Researcher: The target is a heavy-metal-associated domain protein from Eubacteriales, and what we have may be just one domain of it. The binder is a minibinder of 90 residues.
Target sequence: MSKASVYFRLDNLSGKKDVKKIKQELDSLPGVLSVSVNDRNDTVAVDYDNSGVEYNRLEGKIQEMGFRILSEANQTHKM
Starting binder: SPSREELQKLYEEFKNTTDTKKKRKIYIEFLKVAIAELEAQGSSSLAQLLHFAKFMLDIIQKMEDDDEFGRKIMDNAERHMRLMLDVINQ

Structure prediction before any mutation:
Amino acid sequence: MSKASVYFRLDNLSGKKDVKKIKQELDSLPGVLSVSVNDRNDTVAVDYDNSGVEYNRLEGKIQEMGFRILSEANQTHKM
Amino acid sequence: SPSREELQKLYEEFKNTTDTKKKRKIYIEFLKVAIAELEAQGSSSLAQLLHFAKFMLDIIQKMEDDDEFGRKIMDNAERHMRLMLDVINQ
Repeated sequence: MSKASVYFRLDNLSGKKDVKKIKQELDSLPGVLSVSVNDRNDTVAVDYDNSGVEYNRLEGKIQEMGFRILSEANQTHKM
Repeated sequence: SPSREELQKLYEEFKNTTDTKKKRKIYIEFLKVAIAELEAQGSSSLAQLLHFAKFMLDIIQKMEDDDEFGRKIMDNAERHMRLMLDVINQ
């Protein structure tokens, strides 16, 4: 298993309902290991198995839920 | 280099510390030193790691240690520090 982490800063993350929706939808994806959301700094933290799910799938799922990603950072971009 | 030696020292201190407040302080210092080192090297190949370090520092300074999000960040800290060291030392 190759563990990776990605952090998304979202626009208009609002309230506990959005937090719950994001966690539920991302947790449902095969390969996602854990999801945490901070609604004070509008950040979603995802730990995942990069052999089981790709970054683009995570990004796409967030956009499908209607959120705009302002910025992101992940540790899988190694040099 | 002095910065690379300091990063290694902070990584070892992080691993040997059990106090959560001290671990957060060590990780913040590690990120600041790593950002300075990556900026000094100035390579475009390091731009994504520099962005990651700055993003993480911003997150950590705006979070609480004892909630679910904070625990996830700190649980990942050792791995993030190891990966940054590996890249910086290449």
Where does the binder sit, and what holds it there?

Modeller: Mostly on target strands: the stretches around Tyr7, Ser36, Thr43 and Ala73, plus the tail near His77. Helices 3 and 4 of the binder do the work. On helix 3, Phe52, Phe55 and Ile59 pack on the target, and Asp58 forms a salt bridge with the target's Arg9. On helix 4, Phe69 and Ile73 pack, while Glu68 and Lys72 pair with the target's Lys23 and Asp47. These structures and rankings are all computed, not measured, so experiments could show different effects.

Researcher: The first round combines Phe55→Tyr/Glu64→Gln/Phe69→Asp, in helix 3, a loop and helix 4. What happens?

Modeller: The triple ranks far worse, so the working design stays as it was. The model finds no trustworthy placement, leaving no new contacts to read. Before, binder Phe69 packed on the target's Val37, Thr43 and Ala45; a charged Asp is probably a poor fit there, though the round can't separate the three mutations.

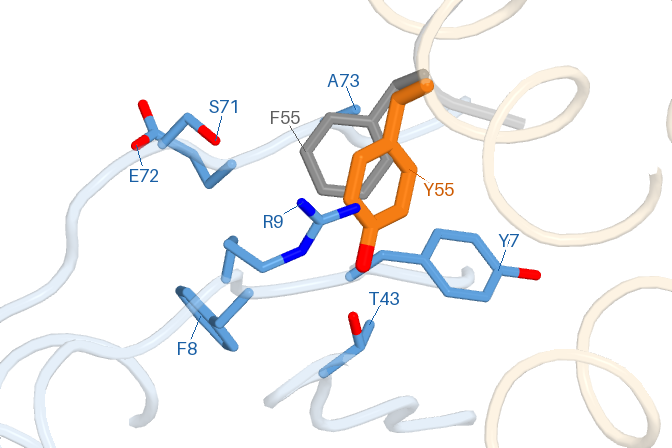
Close-up of Phe55→Tyr, laid onto the earlier design's pose, near the target's Tyr7, Glu72 and Ala73, with the old side chain gray, the new one orange and target residues blue. The close-ups each come from a single predicted structure, whose polar contacts are dashed; the discussion ignores those that don't recur across predictions.

Researcher: Now Phe55→Pro alone, in the middle of helix 3.

Modeller: It is predicted to diminish binding greatly, and it is not kept. Phe55 packs on the target's Tyr7, Arg9, Ser71, Glu72 and Ala73. With Pro, the model again can't settle on a pose. Proline tends to disrupt helices and also removes the aromatic ring, which likely explains the drop.

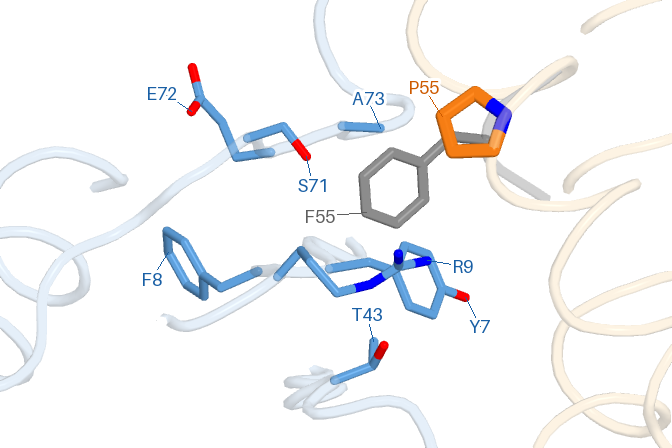
Close-up of Phe55→Pro, laid onto the earlier design's pose, with the target's Tyr7, Arg9 and Ala73.

Researcher: Next, Asp58→Glu/Ile59→Ala on helix 3, with Arg79→Gln on helix 4?

Modeller: Predicted binding is worse, so the working design is unchanged. Glu58 keeps the salt bridge with the target's Arg9. Ala59 no longer packs on Tyr7 and Thr43, though its backbone hydrogen-bonds to Asn41. Gln79 trades hydrogen bonds to Ser5 and Gln75 for one to His77. The smaller side chain at 59 may be part of the cost, but the mutations came together.

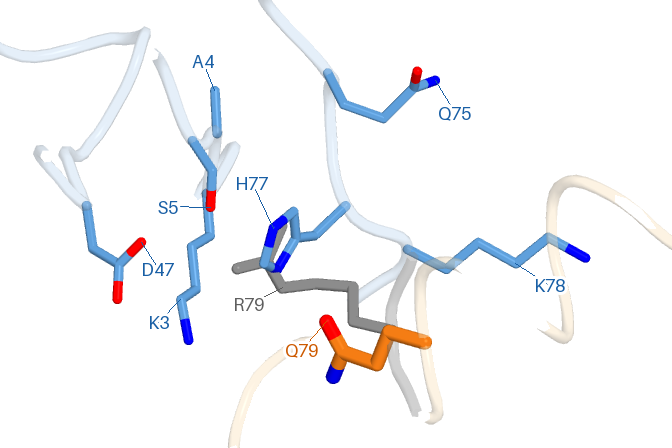
Close-up of Arg79→Gln, with the target's Ser5, Gln75 and His77.

Researcher: What about Glu68→Ala, a single mutation on helix 4?

Modeller: This one ranks worse and is dropped. Glu68 made a salt bridge with the target's Lys23 and packed on Ser36; Ala68 has only a trace of contact with Ser36. Losing the charge pair is the likely reason.

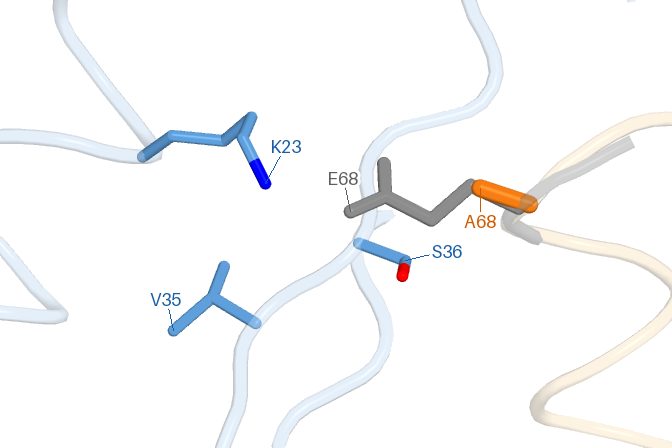
Close-up of Glu68→Ala, with the target's Lys23, Val35 and Ser36.

Researcher: Then Phe55→Tyr returns, joined by Ile73→Ala/Arg79→Phe on helix 4.

Modeller: The combination is a poorer predicted binder, and the working design stands. Tyr55 keeps its packing on the target's Tyr7, Glu72 and Ala73 and hydrogen-bonds to Ser71, but no longer packs on Arg9. Ala73 almost loses Tyr7, and Phe79 packs on His77 without Arg79's hydrogen bonds. Lost side-chain bulk at 73 may contribute; no single mutation can be blamed.

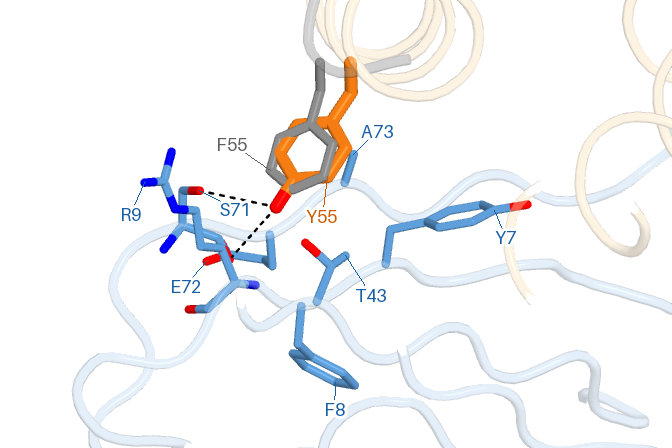
Close-up of Phe55→Tyr, with the target's Tyr7, Ser71, Glu72 and Ala73.

Researcher: Asp75→Arg, also on helix 4, reverses a charge. How does it do?

Modeller: It ranks about level with the working design and isn't carried forward. Asp75 had no steady target contact, and Arg75 only grazes the target's Ser34. A position so little engaged probably has little to lose or gain.

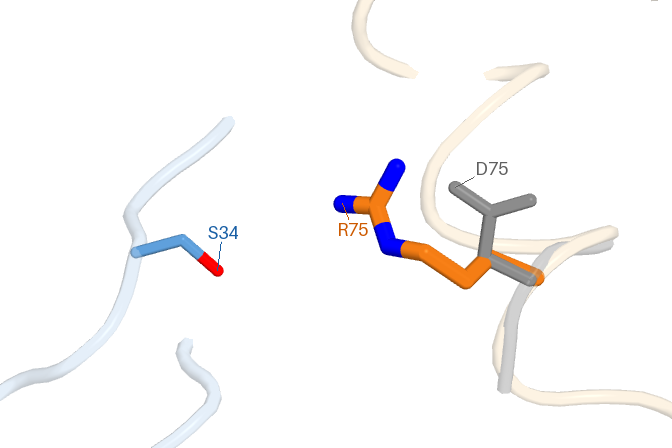
Close-up of Asp75→Arg, with the target's Ser34.

Researcher: One position along is Asn76→Asp.

Modeller: This mutation is predicted to boost binding, and it joins the working design. Asn76 hydrogen-bonded to the target's Asp47; Asp76 hydrogen-bonds to Tyr7 instead. It also sits near Asp47, a like charge that should count against it, so the contacts explain the gain only in part.

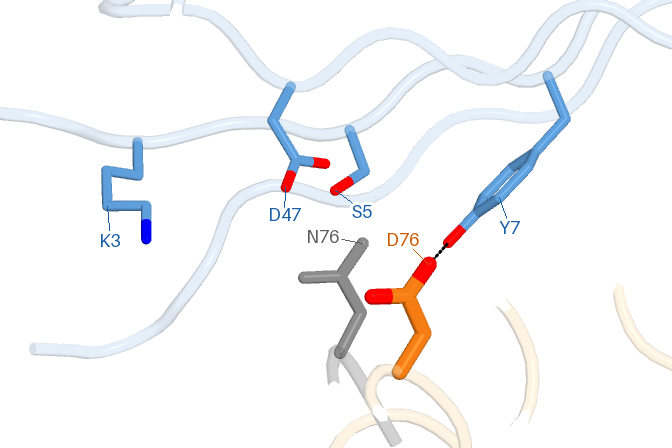
Close-up of Asn76→Asp, with the target's Tyr7 and Asp47.

Researcher: With Asp76 in place, try Phe55→Leu/Met63→Tyr/Glu68→Gln, spanning helix 3, a loop and helix 4.

Modeller: The trio is predicted to destabilize the complex, so it is set aside. Leu55 gives up packing on the target's Arg9 and Ser71, Tyr63 gains packing on Asn41, and Gln68 loses the salt bridge with Lys23. A neutral side chain can't replace that charge pair, a plausible factor among three mutations.

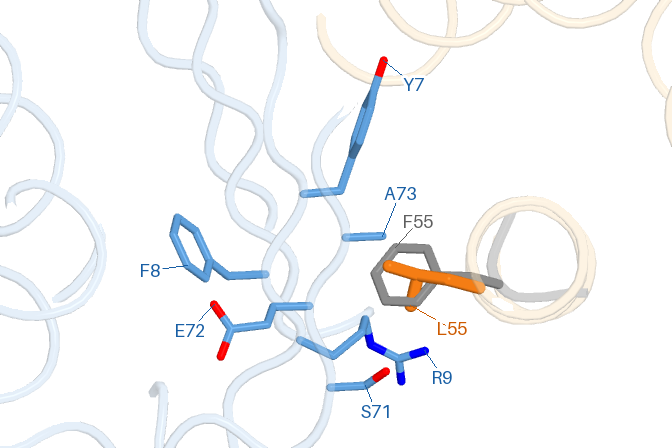
Close-up of Phe55→Leu, with the target's Tyr7, Arg9 and Ser71.

Researcher: And Ile73→Val by itself, on helix 4?

Modeller: It ranks worse and goes no further. Ile73 packs on the target's Tyr7, whereas the slightly smaller Val73 hardly reaches it. Neighbouring Ile59 and Phe69 pick up packing on Tyr7, yet the prediction still falls, perhaps because of the lost bulk.

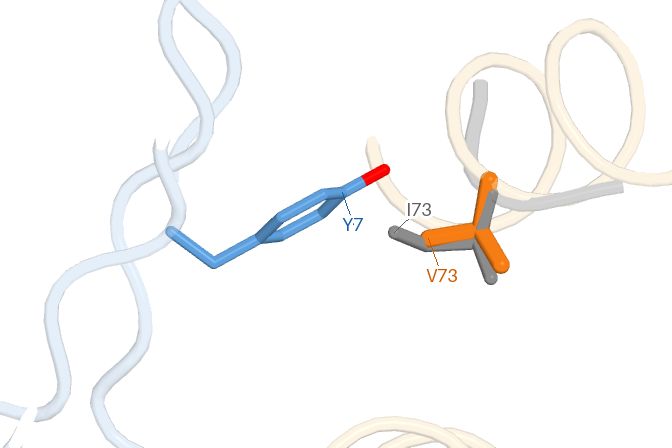
Close-up of Ile73→Val, with the target's Tyr7.

Researcher: Ile59→Leu on helix 3 keeps the size and the greasy character. Is it tolerated?

Modeller: No, it is a far poorer predicted binder, and Ile59 stays. Leu59 packs on the target's Thr43, but the backbone hydrogen bond to Asn41 is gone, as is binder His80's bond to Tyr7. Those losses point the right way, but don't clearly account for so large a drop.

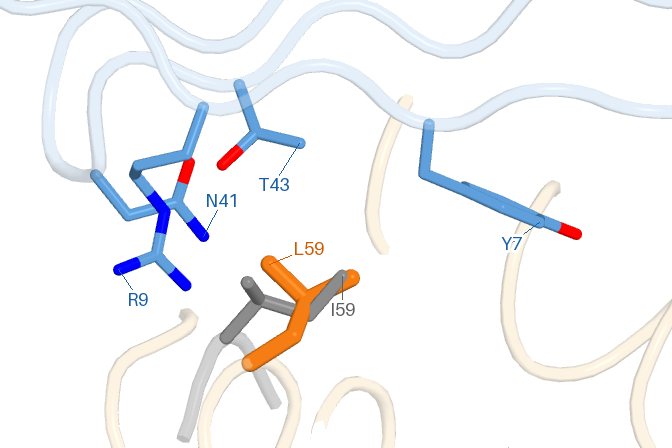
Close-up of Ile59→Leu, with the target's Tyr7, Asn41 and Thr43.

Researcher: Next is Lys62→Val/Asp76→Arg/Asp86→Pro, one mutation on helix 3 and two on helix 4.

Modeller: Predicted binding drops sharply, and nothing is kept. Val62 packs on the target's Asn41, away from the like charge Lys62 had near Arg9. Arg76 gains a salt bridge with Asp47 but loses the hydrogen bond to Tyr7. Pro86 touches nothing steadily. Proline within a helix could do the damage, though this round can't isolate it.

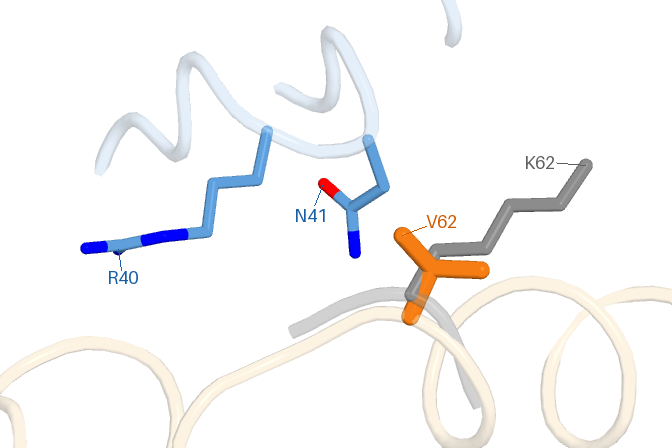
Close-up of Lys62→Val, with the target's Arg40 and Asn41.

Researcher: How about Asp58→Gln/Lys62→Ile on helix 3, with Glu64→Leu in the loop after it?

Modeller: The set ranks worse, leaving the working design as it was. Ile62 packs on the target's Asn41, but Gln58 and Leu64 give up salt bridges with Arg9 and Arg40. Removing two negative charges facing positive ones probably hurts, with the shares unknown.

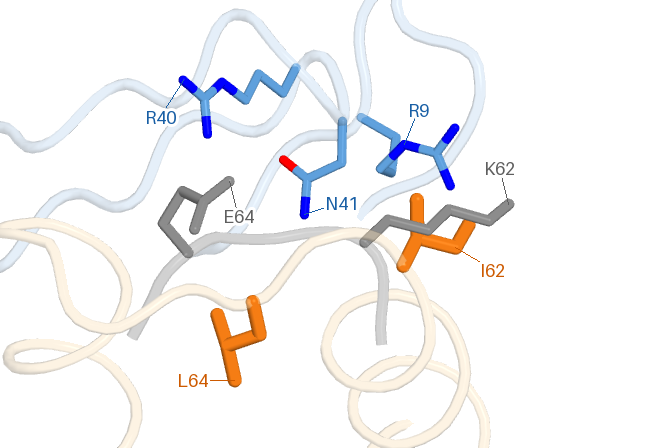
Close-up of Lys62→Ile/Glu64→Leu, with the target's Arg9, Arg40 and Asn41.

Researcher: Now three greasy positions on helix 3 together: Phe52→Leu/Phe55→Met/Ile59→Phe.

Modeller: It is predicted to bind far worse, so all three originals stay. The model offers no dependable pose. Phe52 and Phe55 had both packed on the target's Tyr7 and Ala73; losing two aromatic rings may matter, but the mutations can't be told apart.

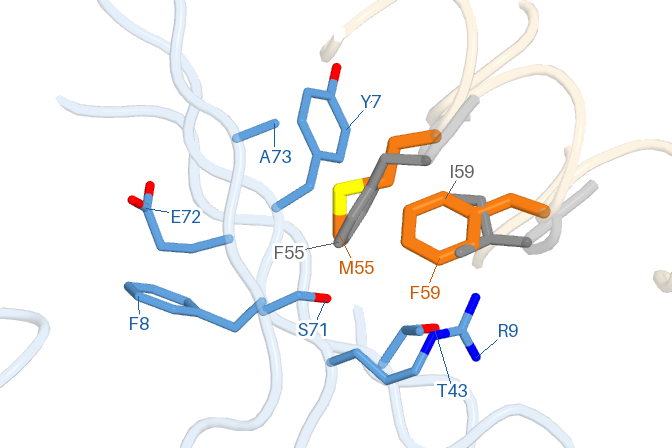
Close-up of Phe55→Met/Ile59→Phe, with the target's Tyr7, Thr43 and Ala73.

Researcher: Then Ile59→Val/Glu64→Gln/Arg79→Asn, from helix 3, the loop and helix 4.

Modeller: This group is predicted to diminish binding severely and is rejected. Val59 keeps the backbone bond to the target's Asn41 and packs on Thr43. Gln64 touches Arg40 without a salt bridge. Asn79 loses hydrogen bonds to Ser5 and Gln75, keeping to His77 and Lys78. The shorter side chain at 79 may be one cause among several.

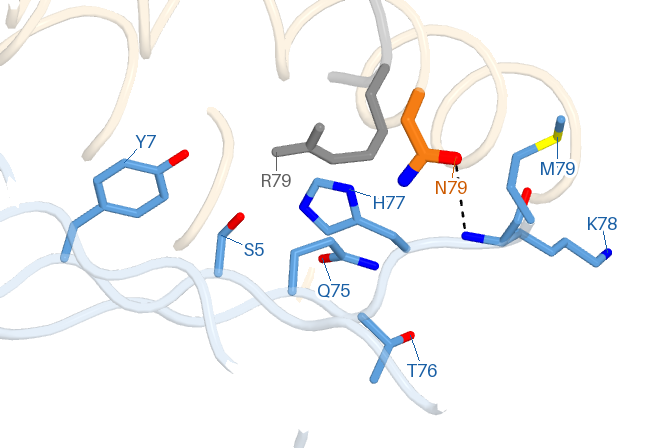
Close-up of Arg79→Asn, with the target's Ser5, Gln75, His77 and Lys78.

Researcher: Leu83→Thr, a lone mutation further along helix 4?

Modeller: On its own it ranks worse, and Leu83 remains. Leu83 packs on the target's Gln75, and Thr83 only brushes it. Thr is smaller and more polar, which fits the lost packing.

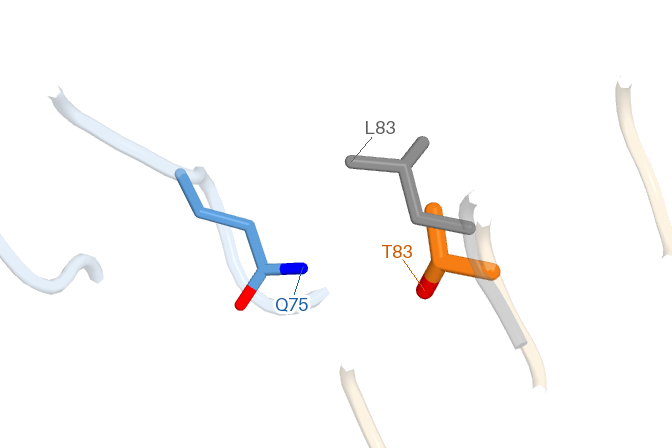
Close-up of Leu83→Thr, with the target's Gln75.

Researcher: Asp76→Met revisits position 76.

Modeller: It is a poorer predicted binder, so Asp76 is retained. Met76 packs on the target's Tyr7 and His77 but can't keep Asp76's hydrogen bond to Tyr7. Here a polar contact seems worth more than added greasy packing, even near the target's Asp47.

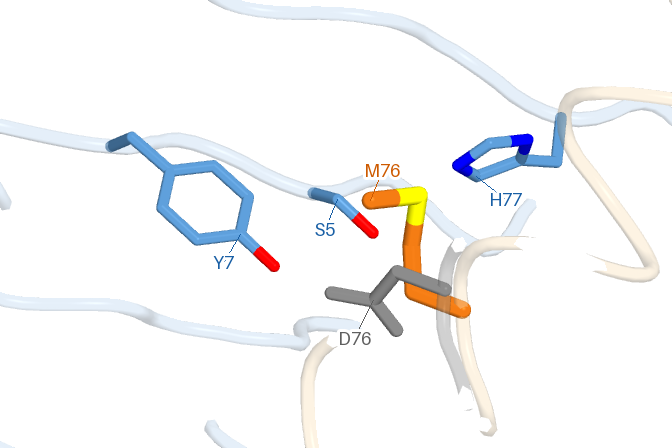
Close-up of Asp76→Met, with the target's Ser5, Tyr7 and His77.

Researcher: And Lys72→His/Arg79→Tyr/Leu83→Thr, all on helix 4?

Modeller: Together they are predicted to stabilize the complex, and all three enter the working design. His72 swaps a salt bridge with the target's Asp47 for hydrogen bonds to Ser36 and Asp47, and packs more widely, from Ser34 to Ala45. Tyr79 packs on His77 and Met79, and Thr83 on Gln75 and Lys78. Since Thr83 alone ranked worse, the gain probably depends on its partners.

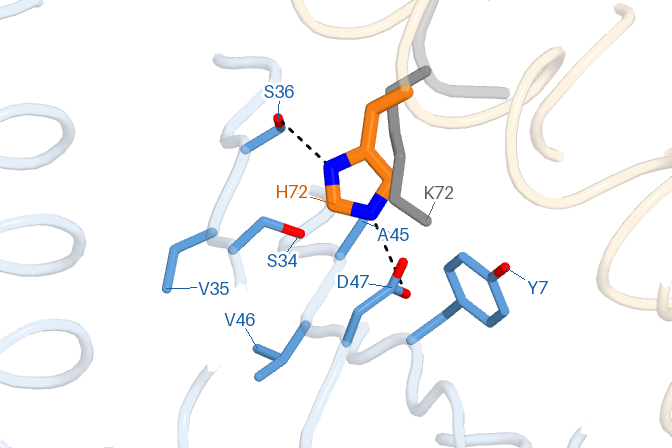
Close-up of Lys72→His, with the target's Ser34, Ser36, Ala45 and Asp47.

Researcher: Where does that leave the design overall?

Modeller: This last working design is the best of all, and it ranks far better than the start. It carries Lys72→His/Asn76→Asp/Arg79→Tyr/Leu83→Thr.
Final binder: SPSREELQKLYEEFKNTTDTKKKRKIYIEFLKVAIAELEAQGSSSLAQLLHFAKFMLDIIQKMEDDDEFGRHIMDDAEYHMRTMLDVINQ

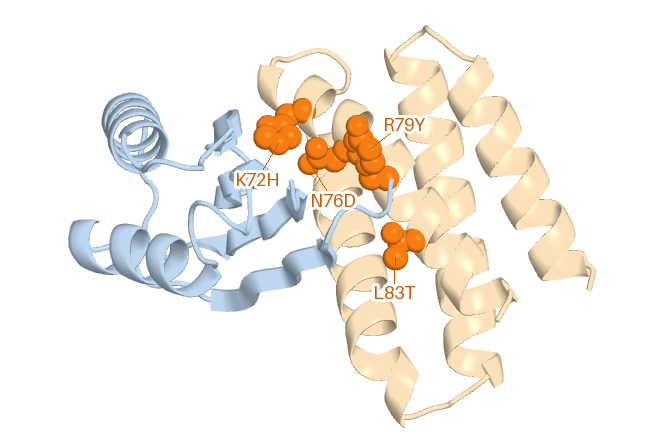
The whole final complex, with the target pale blue, the binder pale orange and the side chains that differ from the start as orange spheres.

Researcher: So what does this target want from a binder?

Modeller: The predictions favor a greasy core facing the target's Tyr7, Thr43 and Ala73. Phe55 outranks every replacement tried, though only Pro was tested alone. Ile59 and Ile73 look exacting: even Leu at 59 and Val at 73 cost predicted binding by themselves. Phe52 and Phe69 are worth keeping too, on evidence from combinations only.

Around that core, charge and polarity matter. Glu68, near the target's Lys23, is favored over Ala. Asp58 and Glu64, near Arg9 and Arg40, look useful, but were never changed alone. Asp76 is favored over Asn and Met, apparently for its bond to Tyr7. His72 and Tyr79 suit the strand around Ser36 and the tail at His77 when combined with Thr83, which isn't favored alone. Position 75 seems free to vary.

What to avoid is proline within the contacting helices, clearest at 55, along with trimming the greasy core or neutralizing the acids that face the target's basic residues.